# An antibody Fv against pseudouridine synthase D

## The covered surface

The binder covers a patch of β-strands and adjoining loops near the N-terminus of ribosomal large subunit pseudouridine synthase D from Enterobacteriaceae. Charged and polar side chains lie there beside a small hydrophobic area. All structures and binding outcomes described here are computed, and none has been measured.

Target sequence: MAQRVQLTATISENQLGQRLDQALAEMFPDYSRSRIKEWILNQRVLVNGQLCDKPKEKVLGGEQVAIDAEIDEEIRFEAQDIPLDIVYEDDDILVINKPRDLVCASGRR

Starting antibody Fv: VH: QVQLVQSGAEVKKPGASVKVSCKASGYTFTTGYIVWVRQAPGQGLEWMGDLSAGFNATFYSENFKGRVTMTRDTSTSTVYMELSSLRSEDTAVYYCARYEFYNRAFDHWGQGTLVTVSS VL: DIQMTQSPSSLSASVGDRVTITCQASQDVSNYLSWYQQKPGKAPKLLIYYADRLADGVPSRFSGSGSGQDYTLTISSLQPEDFATYYCLQTYSTPWTFGQGTKLEIK

Folding the sequences together gives this model.
């Protein structure tokens, strides 16, 4: 299962000269720059109606951007104070990422 | 005057494939999405997936376990949906519809194509 | 997957009645909720998008409301042409899912 992420925005004039991935990460703070870069590389981003696969492309301001991507949905405990490098493996365990999962027993969600 | 015109009814045997076409007119084809929705007799509606000409992307429902493929021919403004390994429970009316990205809704629909799978 | 539950599954009403149909999502769909009307032998027709926006050409007696998980379609004064099956659809998360439908019949 995957959450469908569909976003639109107009790049601000005060972002002139920024990289596309940087500009979009500032406009969509719920998503990391690394994730934004991945979407651009996978042709999930339109700039003025055209596919863009170059995260480093400099923006001018005023560009219309559309994003259509997916985020995998997982059952895990997510704690804001736990480093994101941790991935939890089983559905009821809330720890660790690339090495392994850990328990975040601050339970609330 | 957006129109979506689908190919005609089909009768298939279990294990076969069917390919349904949806020809679009009245808007710029390459800026839109076509979704496919099916309706078994007397039943509700089920989303099968979508194809975007603008994003060069397809999204398929996992319920079809890789049996569905959607393709496009921009020279004829036509989208195709192919469903393989047909089963009797695939008997349904298959609709194409235009998905409005901004509004996230299906604003125009084809007339439907009945696919009958009988053993 | 987000399950969409419509209520009621069917109802009978008279011309002129005010009719309310509800749609409950198993999780927040952030107003990415649309309503469709389907008559026998015909394709569905869009009525409402983004929870409360009236689609072009749809009579003003149709309205939508709600947020989060709970959404409502209202027909303020039922007309003879409104007897149909009504579906809600969430387009927040894939798979995109319809409610099971509400059949509105003439009394």
């Amino acid at each position: 299962m995957a959450q469908r992420v569909q976003l639109t925005a107009t790049i601000s004039e005060n972002q002139l000269g920024q990289r596309l991935d940087q500009a979009l990460a500032e406009m969509f703070p719920d998503y990391s720059r690394s994730r934004i870069k991945e979407w651009i590389l996978n042709q999930r981003v339109l700039v003025n109606g055209q596919l863009c696969d170059k995260p480093k492309e400099k923006v001018l301001g005023g560009e219309q951007v559309a994003i259509d991507a997916e985020i995998d949905e997982e059952i895990r405990f997510e704690a804001q104070d736990i480093p994101l490098d941790i991935v939890y493996e089983d559905d009821d365990i809330l720890v660790i990422n690339k090495p392994r999962d850990l328990v975040c027993a601050s339970g609330r969600r | 005057q957006v129109q979506l015109v689908q190919s005609g009814a089909e009768v298939k045997k279990p294990g076969a494939s069917v390919k349904v076409s949806c020809k679009a007119s009245g808007y710029t084809f390459t800026t839109g999405y076509i979704v496919w929705v099916r309706q078994a007799p007397g039943q509700g509606l089920e989303w099968m997936g979508d194809l975007s000409a603008g994003f060069n992307a397809t999204f398929y429902s996992e319920n079809f376990k890789g049996r569905v493929t959607m393709t496009r021919d921009t020279s004829t403004s036509t989208v195709y949906m192919e469903l393989s390994s047909l089963r009797s429970e695939d008997t349904a009316v298959y609709y194409c519809a235009r998905y409005e990205f901004y509004n996230r809704a299906f604003d125009h629909w084809g007339q439907g194509t009945l696919v009958t799978v009988s053993s | 997957d987000i399950q969409m539950t419509q209520s009621p599954s069917s109802l009978s009403a008279s011309v002129g009645d005010r009719v309310t149909i509800t749609c409950q999502a198993s999780q927040d769909v952030s107003n990415y909720l649309s309503w469709y009307q389907q008559k026998p032998g015909k394709a569905p027709k869009l009525l409402i998008y983004y929870a409360d926006r009236l689609a072009d050409g749809v009579p003003s007696r149709f309205s939508g409301s709600g947020s989060g998980q709970d959404y409502t379609l209202t027909i303020s004064s039922l007309q003879p042409e409104d007897f149909a099956t009504y579906y809600c659809l969430q387009t927040y998360s894939t798979p995109w899912t319809f409610g099971q439908g509400t059949k509105l019949e003439i009394k």

Residues are numbered sequentially along each chain, without an antibody numbering scheme. At the outset, target Arg4 forms a salt bridge with heavy-chain Asp50 and lies against heavy-chain Phe59 and light-chain Thr94 and Trp96. Heavy-chain Tyr99 and Arg104 hydrogen-bond to target Gln6, and heavy-chain Tyr33 to target Asp68. Heavy-chain Phe55 covers target residues 44–46 and 66–68. Each step modifies the incumbent, the best design up to that point, and is judged against it.

## Around the target's N-terminus and Asp68

Step 1 makes heavy-chain p.Phe59Leu, and the variant's predicted binding is severely impaired. In CDR-H2, the phenylalanine rests against target Arg4, Asp68 and Glu70, whereas with leucine the complex cannot be modelled reliably. A flat ring probably spans these side chains better than a branched aliphatic group. The starting design remains the incumbent.

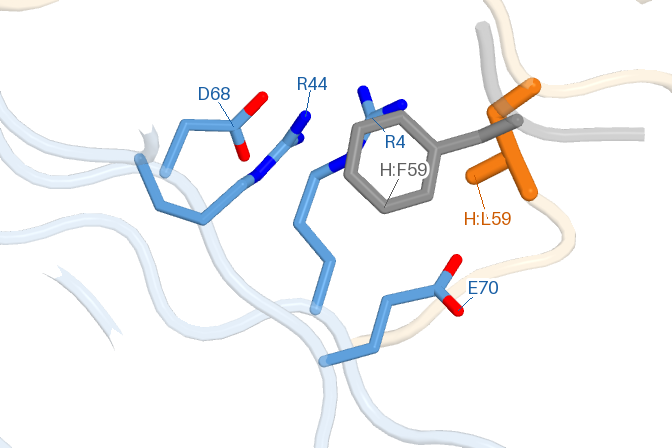
Heavy-chain p.Phe59Leu is shown with the old side chain in gray, the new one in orange, and target Arg4, Arg44, Asp68 and Glu70 in blue. The close-ups each come from a single predicted structure, whose polar contacts are dashed; a bond that most other predictions lack is treated as absent in the text.

In step 2, introducing light-chain p.Ser93Tyr increases the predicted affinity. The CDR-L3 serine only grazes target Gln3 and Glu73, while tyrosine lies against target Met1 and Gln3. Light-chain Ile2 also gains contact with target Met1, and light-chain Tyr92 adds packing against target Gln3 and a main-chain hydrogen bond with target Arg4. The larger side chain appears to settle the target's N-terminus along the loop. This variant becomes the incumbent.

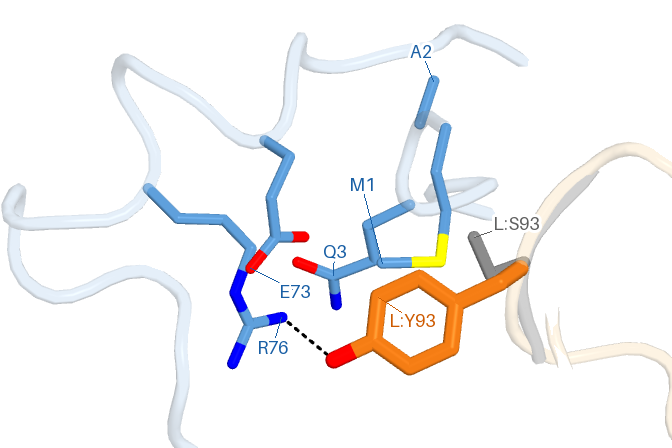
Light-chain p.Ser93Tyr appears near target Met1, Ala2, Gln3 and Glu73, with the old binder superposed on the new pose.

Step 3 combines heavy-chain p.Tyr33Gly with light-chain p.Tyr49Phe and p.Tyr92Trp, which is expected to make the binder inferior to the incumbent. Glycine in CDR-H1 gives up the hydrogen bond and packing with target Asp68, and tryptophan in CDR-L3 loses the contacts with target Gln3 and Arg4. Light-chain framework position 49 has no stable contact in either form. The pose shifts, bringing heavy-chain Asp50 near the like charge of target Asp68. Either lost interface tyrosine could be responsible, and none of the substitutions is retained.

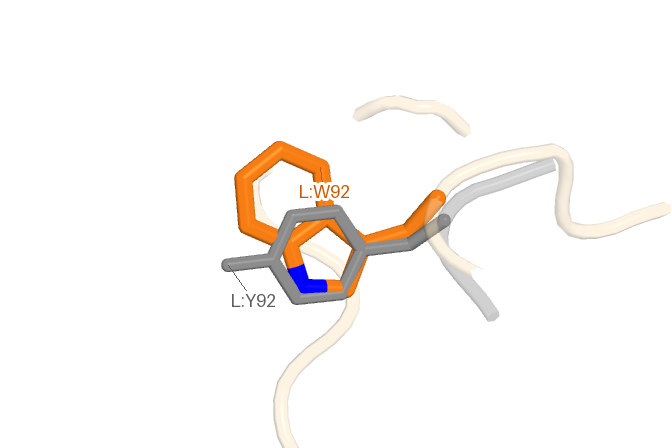
Light-chain p.Tyr92Trp is shown with the old binder superposed on the new pose and no target residue near enough to draw.

Step 4 makes light-chain p.Trp96Asp, and computed binding is greatly impaired. The CDR-L3 tryptophan lies against target Arg4, and the aspartate variant has no dependable pose. Although a carboxylate can pair with arginine, this site seems to need the broad indole surface, perhaps because heavy-chain Asp50 already supplies the countercharge. Tryptophan stays.

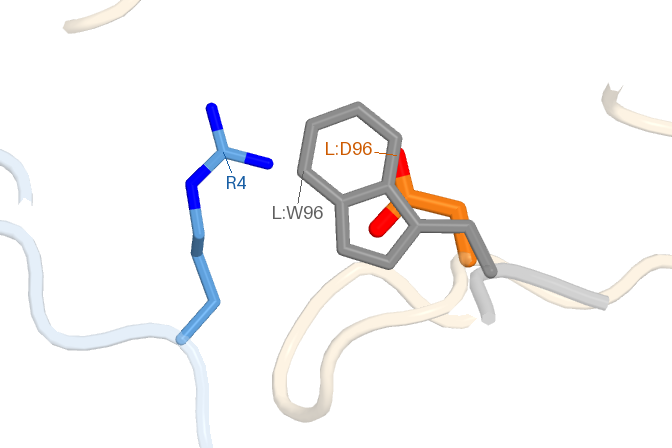
Light-chain p.Trp96Asp appears beside target Arg4, with the variant superposed on the earlier pose.

## The periphery in CDR-H1 and CDR-L2

In step 5, introducing heavy-chain p.Thr31Gly leaves the predicted affinity essentially unchanged. Neither residue makes a lasting target contact from this CDR-H1 position, so removing the side chain apparently costs little. The incumbent is kept.

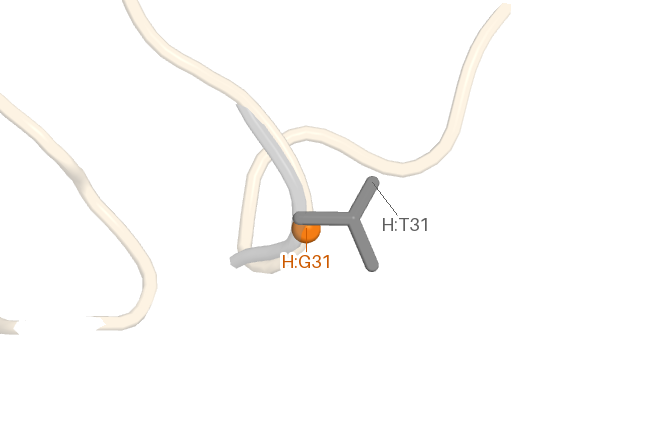
Heavy-chain p.Thr31Gly is shown with no target residue within drawing range.

In step 6, light-chain p.Asp56Glu is expected to leave binding on par with the incumbent. The substitution lengthens a CDR-L2 side chain while preserving its charge, and neither acid steadily engages the target. It is not carried forward.

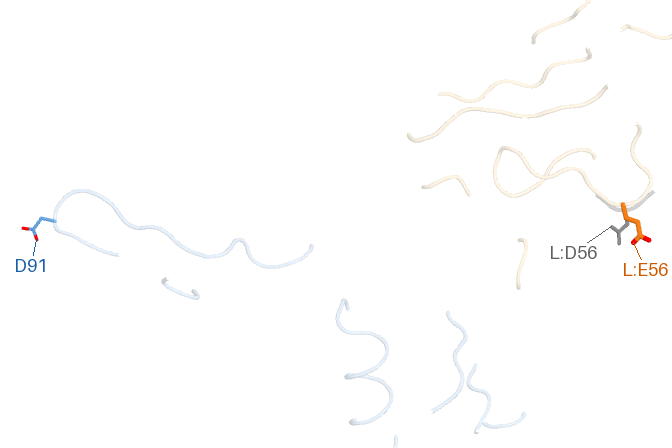
Light-chain p.Asp56Glu is shown with target Asp91.

## The strand face at target Gln6 and Asp68, and its margin

Step 7 makes heavy-chain p.Tyr33Asn, and modelled binding is impaired. Tyrosine both packs against and hydrogen-bonds to target Asp68, but the shorter asparagine merely brushes target Arg4 and Asp68. The pose shifts, and the losses include hydrogen bonds from heavy-chain Arg104 to target Gln6 and from light-chain Tyr92 to target Gln3. Together with step 3, this suggests that the tyrosine's reach and bulk help position the Fv. It is retained.

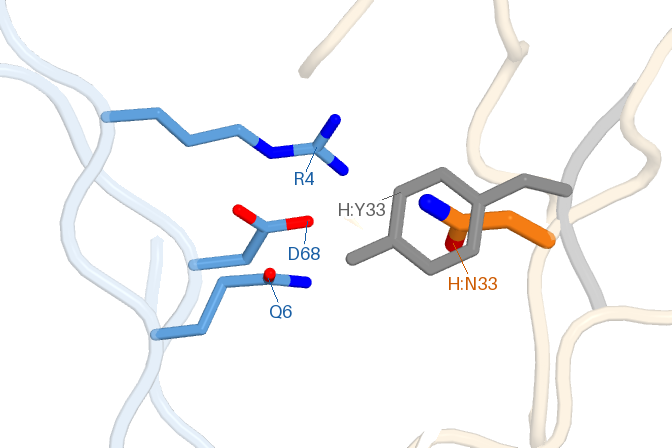
Heavy-chain p.Tyr33Asn appears with target Arg4, Gln6 and Asp68.

In step 8, introducing heavy-chain p.Phe101Leu leaves the computed affinity about the same. The CDR-H3 phenylalanine covers target Gln6, Thr8 and Ala66, of which leucine keeps only Gln6, and heavy-chain Tyr102 loses contact with target Thr8. The reduced packing carries no evident penalty, which suggests that a ring is dispensable here. The incumbent stands.

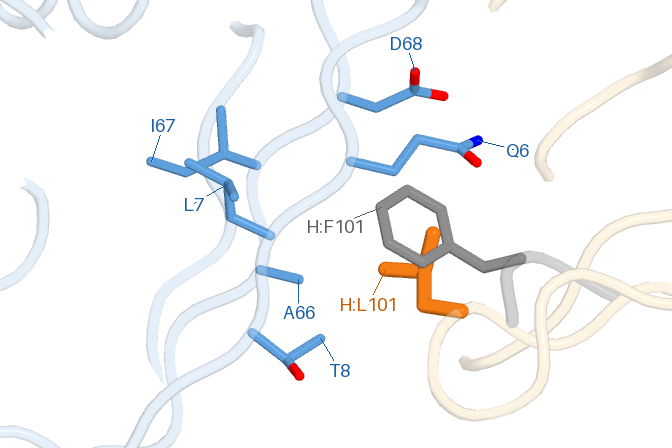
Heavy-chain p.Phe101Leu is shown with target residues 6–8 and 66–68.

Step 9 joins heavy-chain p.Tyr99Trp to light-chain p.Tyr50Gln and p.Arg53Leu, giving a binder predicted to be inferior to the incumbent. Tryptophan in CDR-H3 preserves the tyrosine's packing against target Gln6 but loses its hydrogen bond. The pose shifts, and the bonds from heavy-chain Arg104 to target Gln6 and light-chain Tyr92 to target Gln3 again disappear. Neither CDR-L2 position has a stable contact before or after, so a poorly fitting indole is the likeliest cause, although it is not isolated. All three substitutions are discarded.

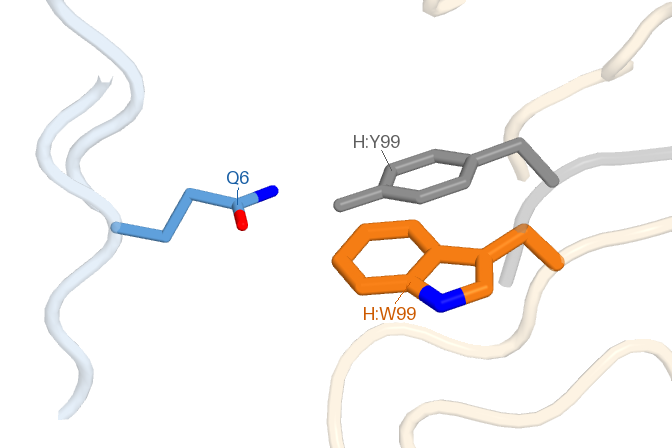
Heavy-chain p.Tyr99Trp appears beside target Gln6.

Step 10 makes light-chain p.Tyr50Gln alone, and predicted binding is practically unchanged. Neither side chain holds a contact with the target, and this substitution by itself is unlikely to explain step 9. The incumbent keeps its tyrosine.

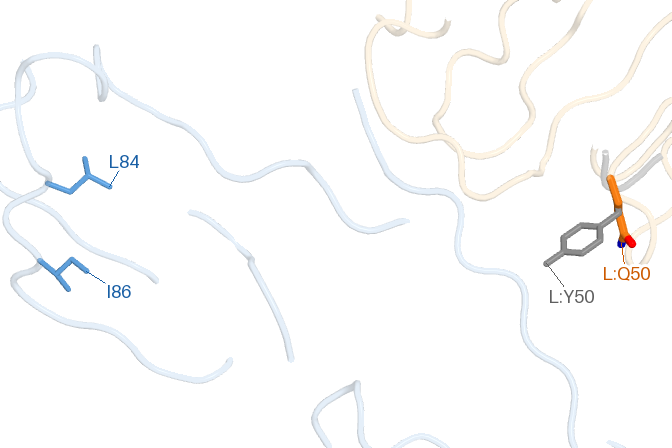
Light-chain p.Tyr50Gln is shown with target Leu84 and Ile86.

## The heavy-chain loops around target Arg4 and Arg44

In step 11, introducing heavy-chain p.Asp50Thr sharply decreases the predicted affinity. The CDR-H2 aspartate forms the salt bridge with target Arg4, and with neutral threonine no reliable pose emerges. An arginine surrounded by binder side chains plausibly needs a countercharge, which a hydroxyl cannot supply. Aspartate stays.

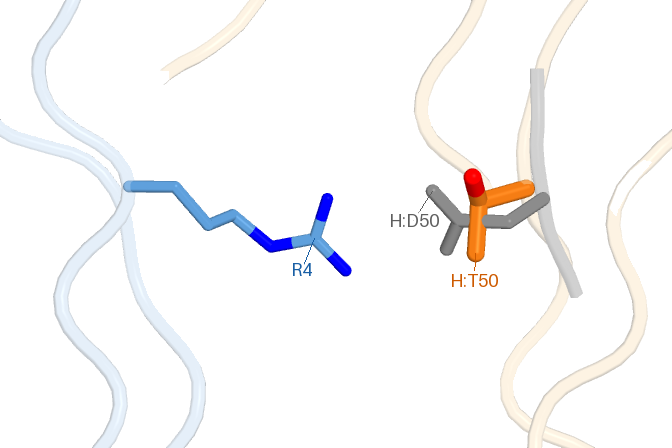
Heavy-chain p.Asp50Thr appears beside target Arg4, with the variant superposed on the earlier pose.

Step 12 combines heavy-chain p.Asp50Tyr and p.Phe101His with light-chain p.Arg53Phe, which is expected to make binding far inferior to that of the incumbent. The replaced heavy-chain residues provide the salt bridge to target Arg4 and packing against target Gln6, Thr8 and Ala66, while the light-chain arginine has no stable contact. The variant cannot be placed with confidence. Given step 11, losing the charge may be sufficient explanation, though the other substitutions could contribute. None is kept.

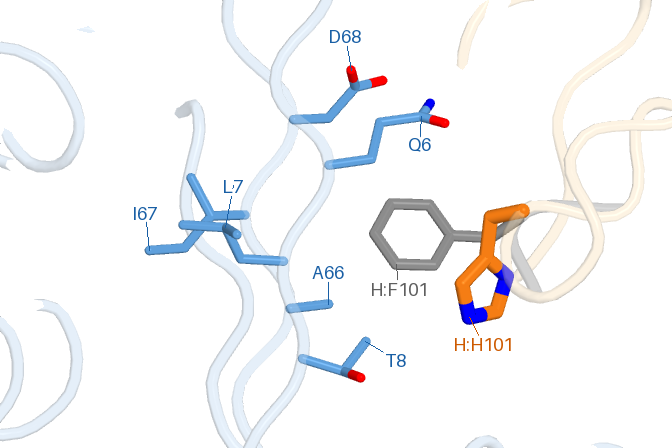
Heavy-chain p.Phe101His is shown with target residues 6–8 and 66–68, with the variant superposed on the earlier pose.

Step 13 makes heavy-chain p.Phe59Tyr, p.Phe101Met and p.Tyr102Pro, and modelled binding is improved. In the incumbent, heavy-chain Phe59 packs only against target Glu70. Tyrosine extends that packing to target Arg4 and Asp68 and hydrogen-bonds to target Arg44 and Asp68. In CDR-H3, methionine preserves the contacts with target Gln6, Thr8 and Ala66, while proline exchanges packing against target Thr8 for glancing contacts. Heavy-chain Tyr99 also gains a hydrogen bond to target Arg4 but stops packing against target Gln6. Adding a hydroxyl to the ring amid polar neighbors is an attractive explanation, yet no single substitution can be credited. All three enter the new incumbent.

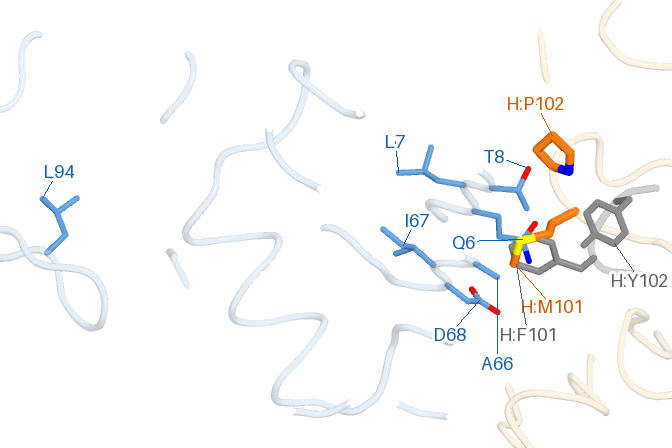
Heavy-chain p.Phe101Met and p.Tyr102Pro appear with target residues 6–8 and 66–68.

In step 14, introducing heavy-chain p.Gly32Asp increases the computed affinity. Neither residue at this CDR-H1 position steadily touches the target. Elsewhere, heavy-chain Met101 gains packing against target Asp68, and heavy-chain Arg104 loses packing against target Arg4. These contacts do not explain the gain, though an effect on loop conformation is possible. The variant becomes the incumbent.

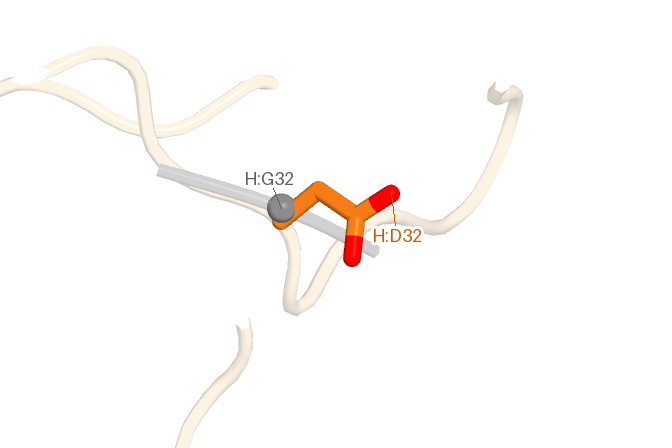
Heavy-chain p.Gly32Asp is shown with no target residue close enough to include.

In step 15, heavy-chain p.Tyr99Asn is predicted to make the binder inferior to the incumbent. Tyrosine hydrogen-bonds to both target Arg4 and Gln6, whereas asparagine reaches only the latter. Heavy-chain Tyr59 loses its bond to the backbone of target Asp68, and heavy-chain Met101 leaves target Thr8 and Ala66, although heavy-chain Pro102 gains some packing. With step 9, this suggests that the tyrosine's shape and hydroxyl placement both matter. It is retained.

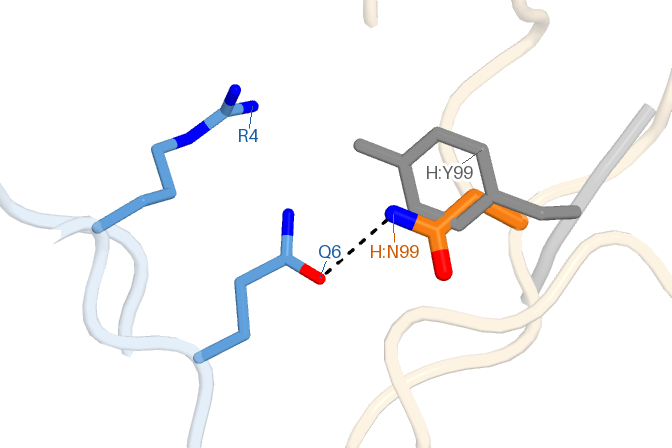
Heavy-chain p.Tyr99Asn appears with target Arg4 and Gln6.

Step 16 makes heavy-chain p.Ala57Ser, and predicted binding is about unchanged. The CDR-H2 alanine only skims target Arg44, while serine hydrogen-bonds to it. The new bond may do little more than replace bonds to water, and the substitution is not adopted.

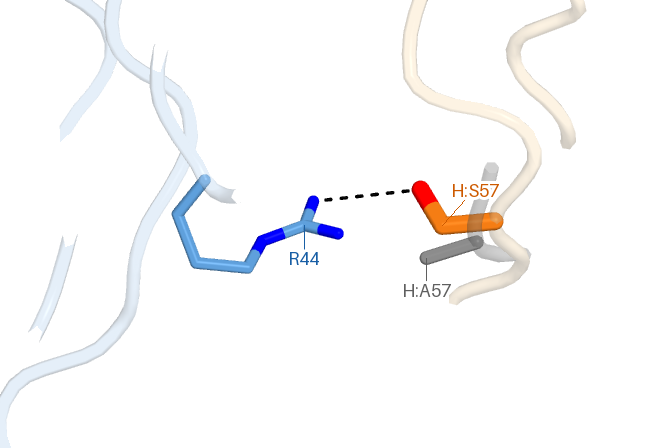
Heavy-chain p.Ala57Ser is shown beside target Arg44.

## The interface as a whole

The best design is the incumbent from step 14, carrying light-chain p.Ser93Tyr and heavy-chain p.Gly32Asp, p.Phe59Tyr, p.Phe101Met and p.Tyr102Pro. Its interface is modelled with confidence, and its predicted binding is far better than that of the starting design.

Final sequence: VH: QVQLVQSGAEVKKPGASVKVSCKASGYTFTTDYIVWVRQAPGQGLEWMGDLSAGFNATYYSENFKGRVTMTRDTSTSTVYMELSSLRSEDTAVYYCARYEMPNRAFDHWGQGTLVTVSS VL: DIQMTQSPSSLSASVGDRVTITCQASQDVSNYLSWYQQKPGKAPKLLIYYADRLADGVPSRFSGSGSGQDYTLTISSLQPEDFATYYCLQTYYTPWTFGQGTKLEIK

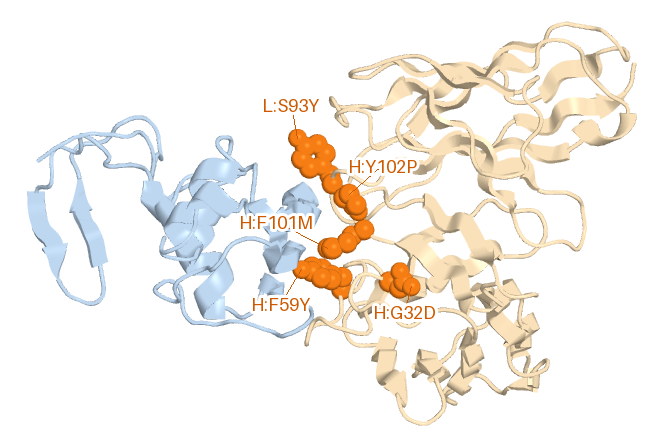
The whole final complex shows the target in pale blue, the binder in pale orange, and the side chains that differ from the start as orange spheres.

The predictions favor, above all, a binder that surrounds target Arg4 with a countercharge and aromatic surfaces: aspartate at heavy-chain 50, tryptophan at light-chain 96, and a ring at heavy-chain 59, which is tyrosine in the best design. They also favor tyrosines at heavy-chain 33 and 99 to reach target Asp68, Gln6 and Arg4, and at light-chain 93 to cover the target's N-terminus beside light-chain Tyr92. Aspartate at heavy-chain 32 is preferred for reasons that remain unclear. Heavy-chain Phe55 and Arg104 and light-chain Thr94 contribute modelled contacts but are untested, while heavy-chain 101 appears to accept several hydrophobic side chains.

The predictions disfavor removing the charge that pairs with target Arg4, replacing the rings around it with smaller side chains, or shortening heavy-chain Tyr33 or Tyr99. They show little to gain from the peripheral substitutions tried at heavy-chain 31 and 57 and light-chain 50 and 56, even where one adds a hydrogen bond.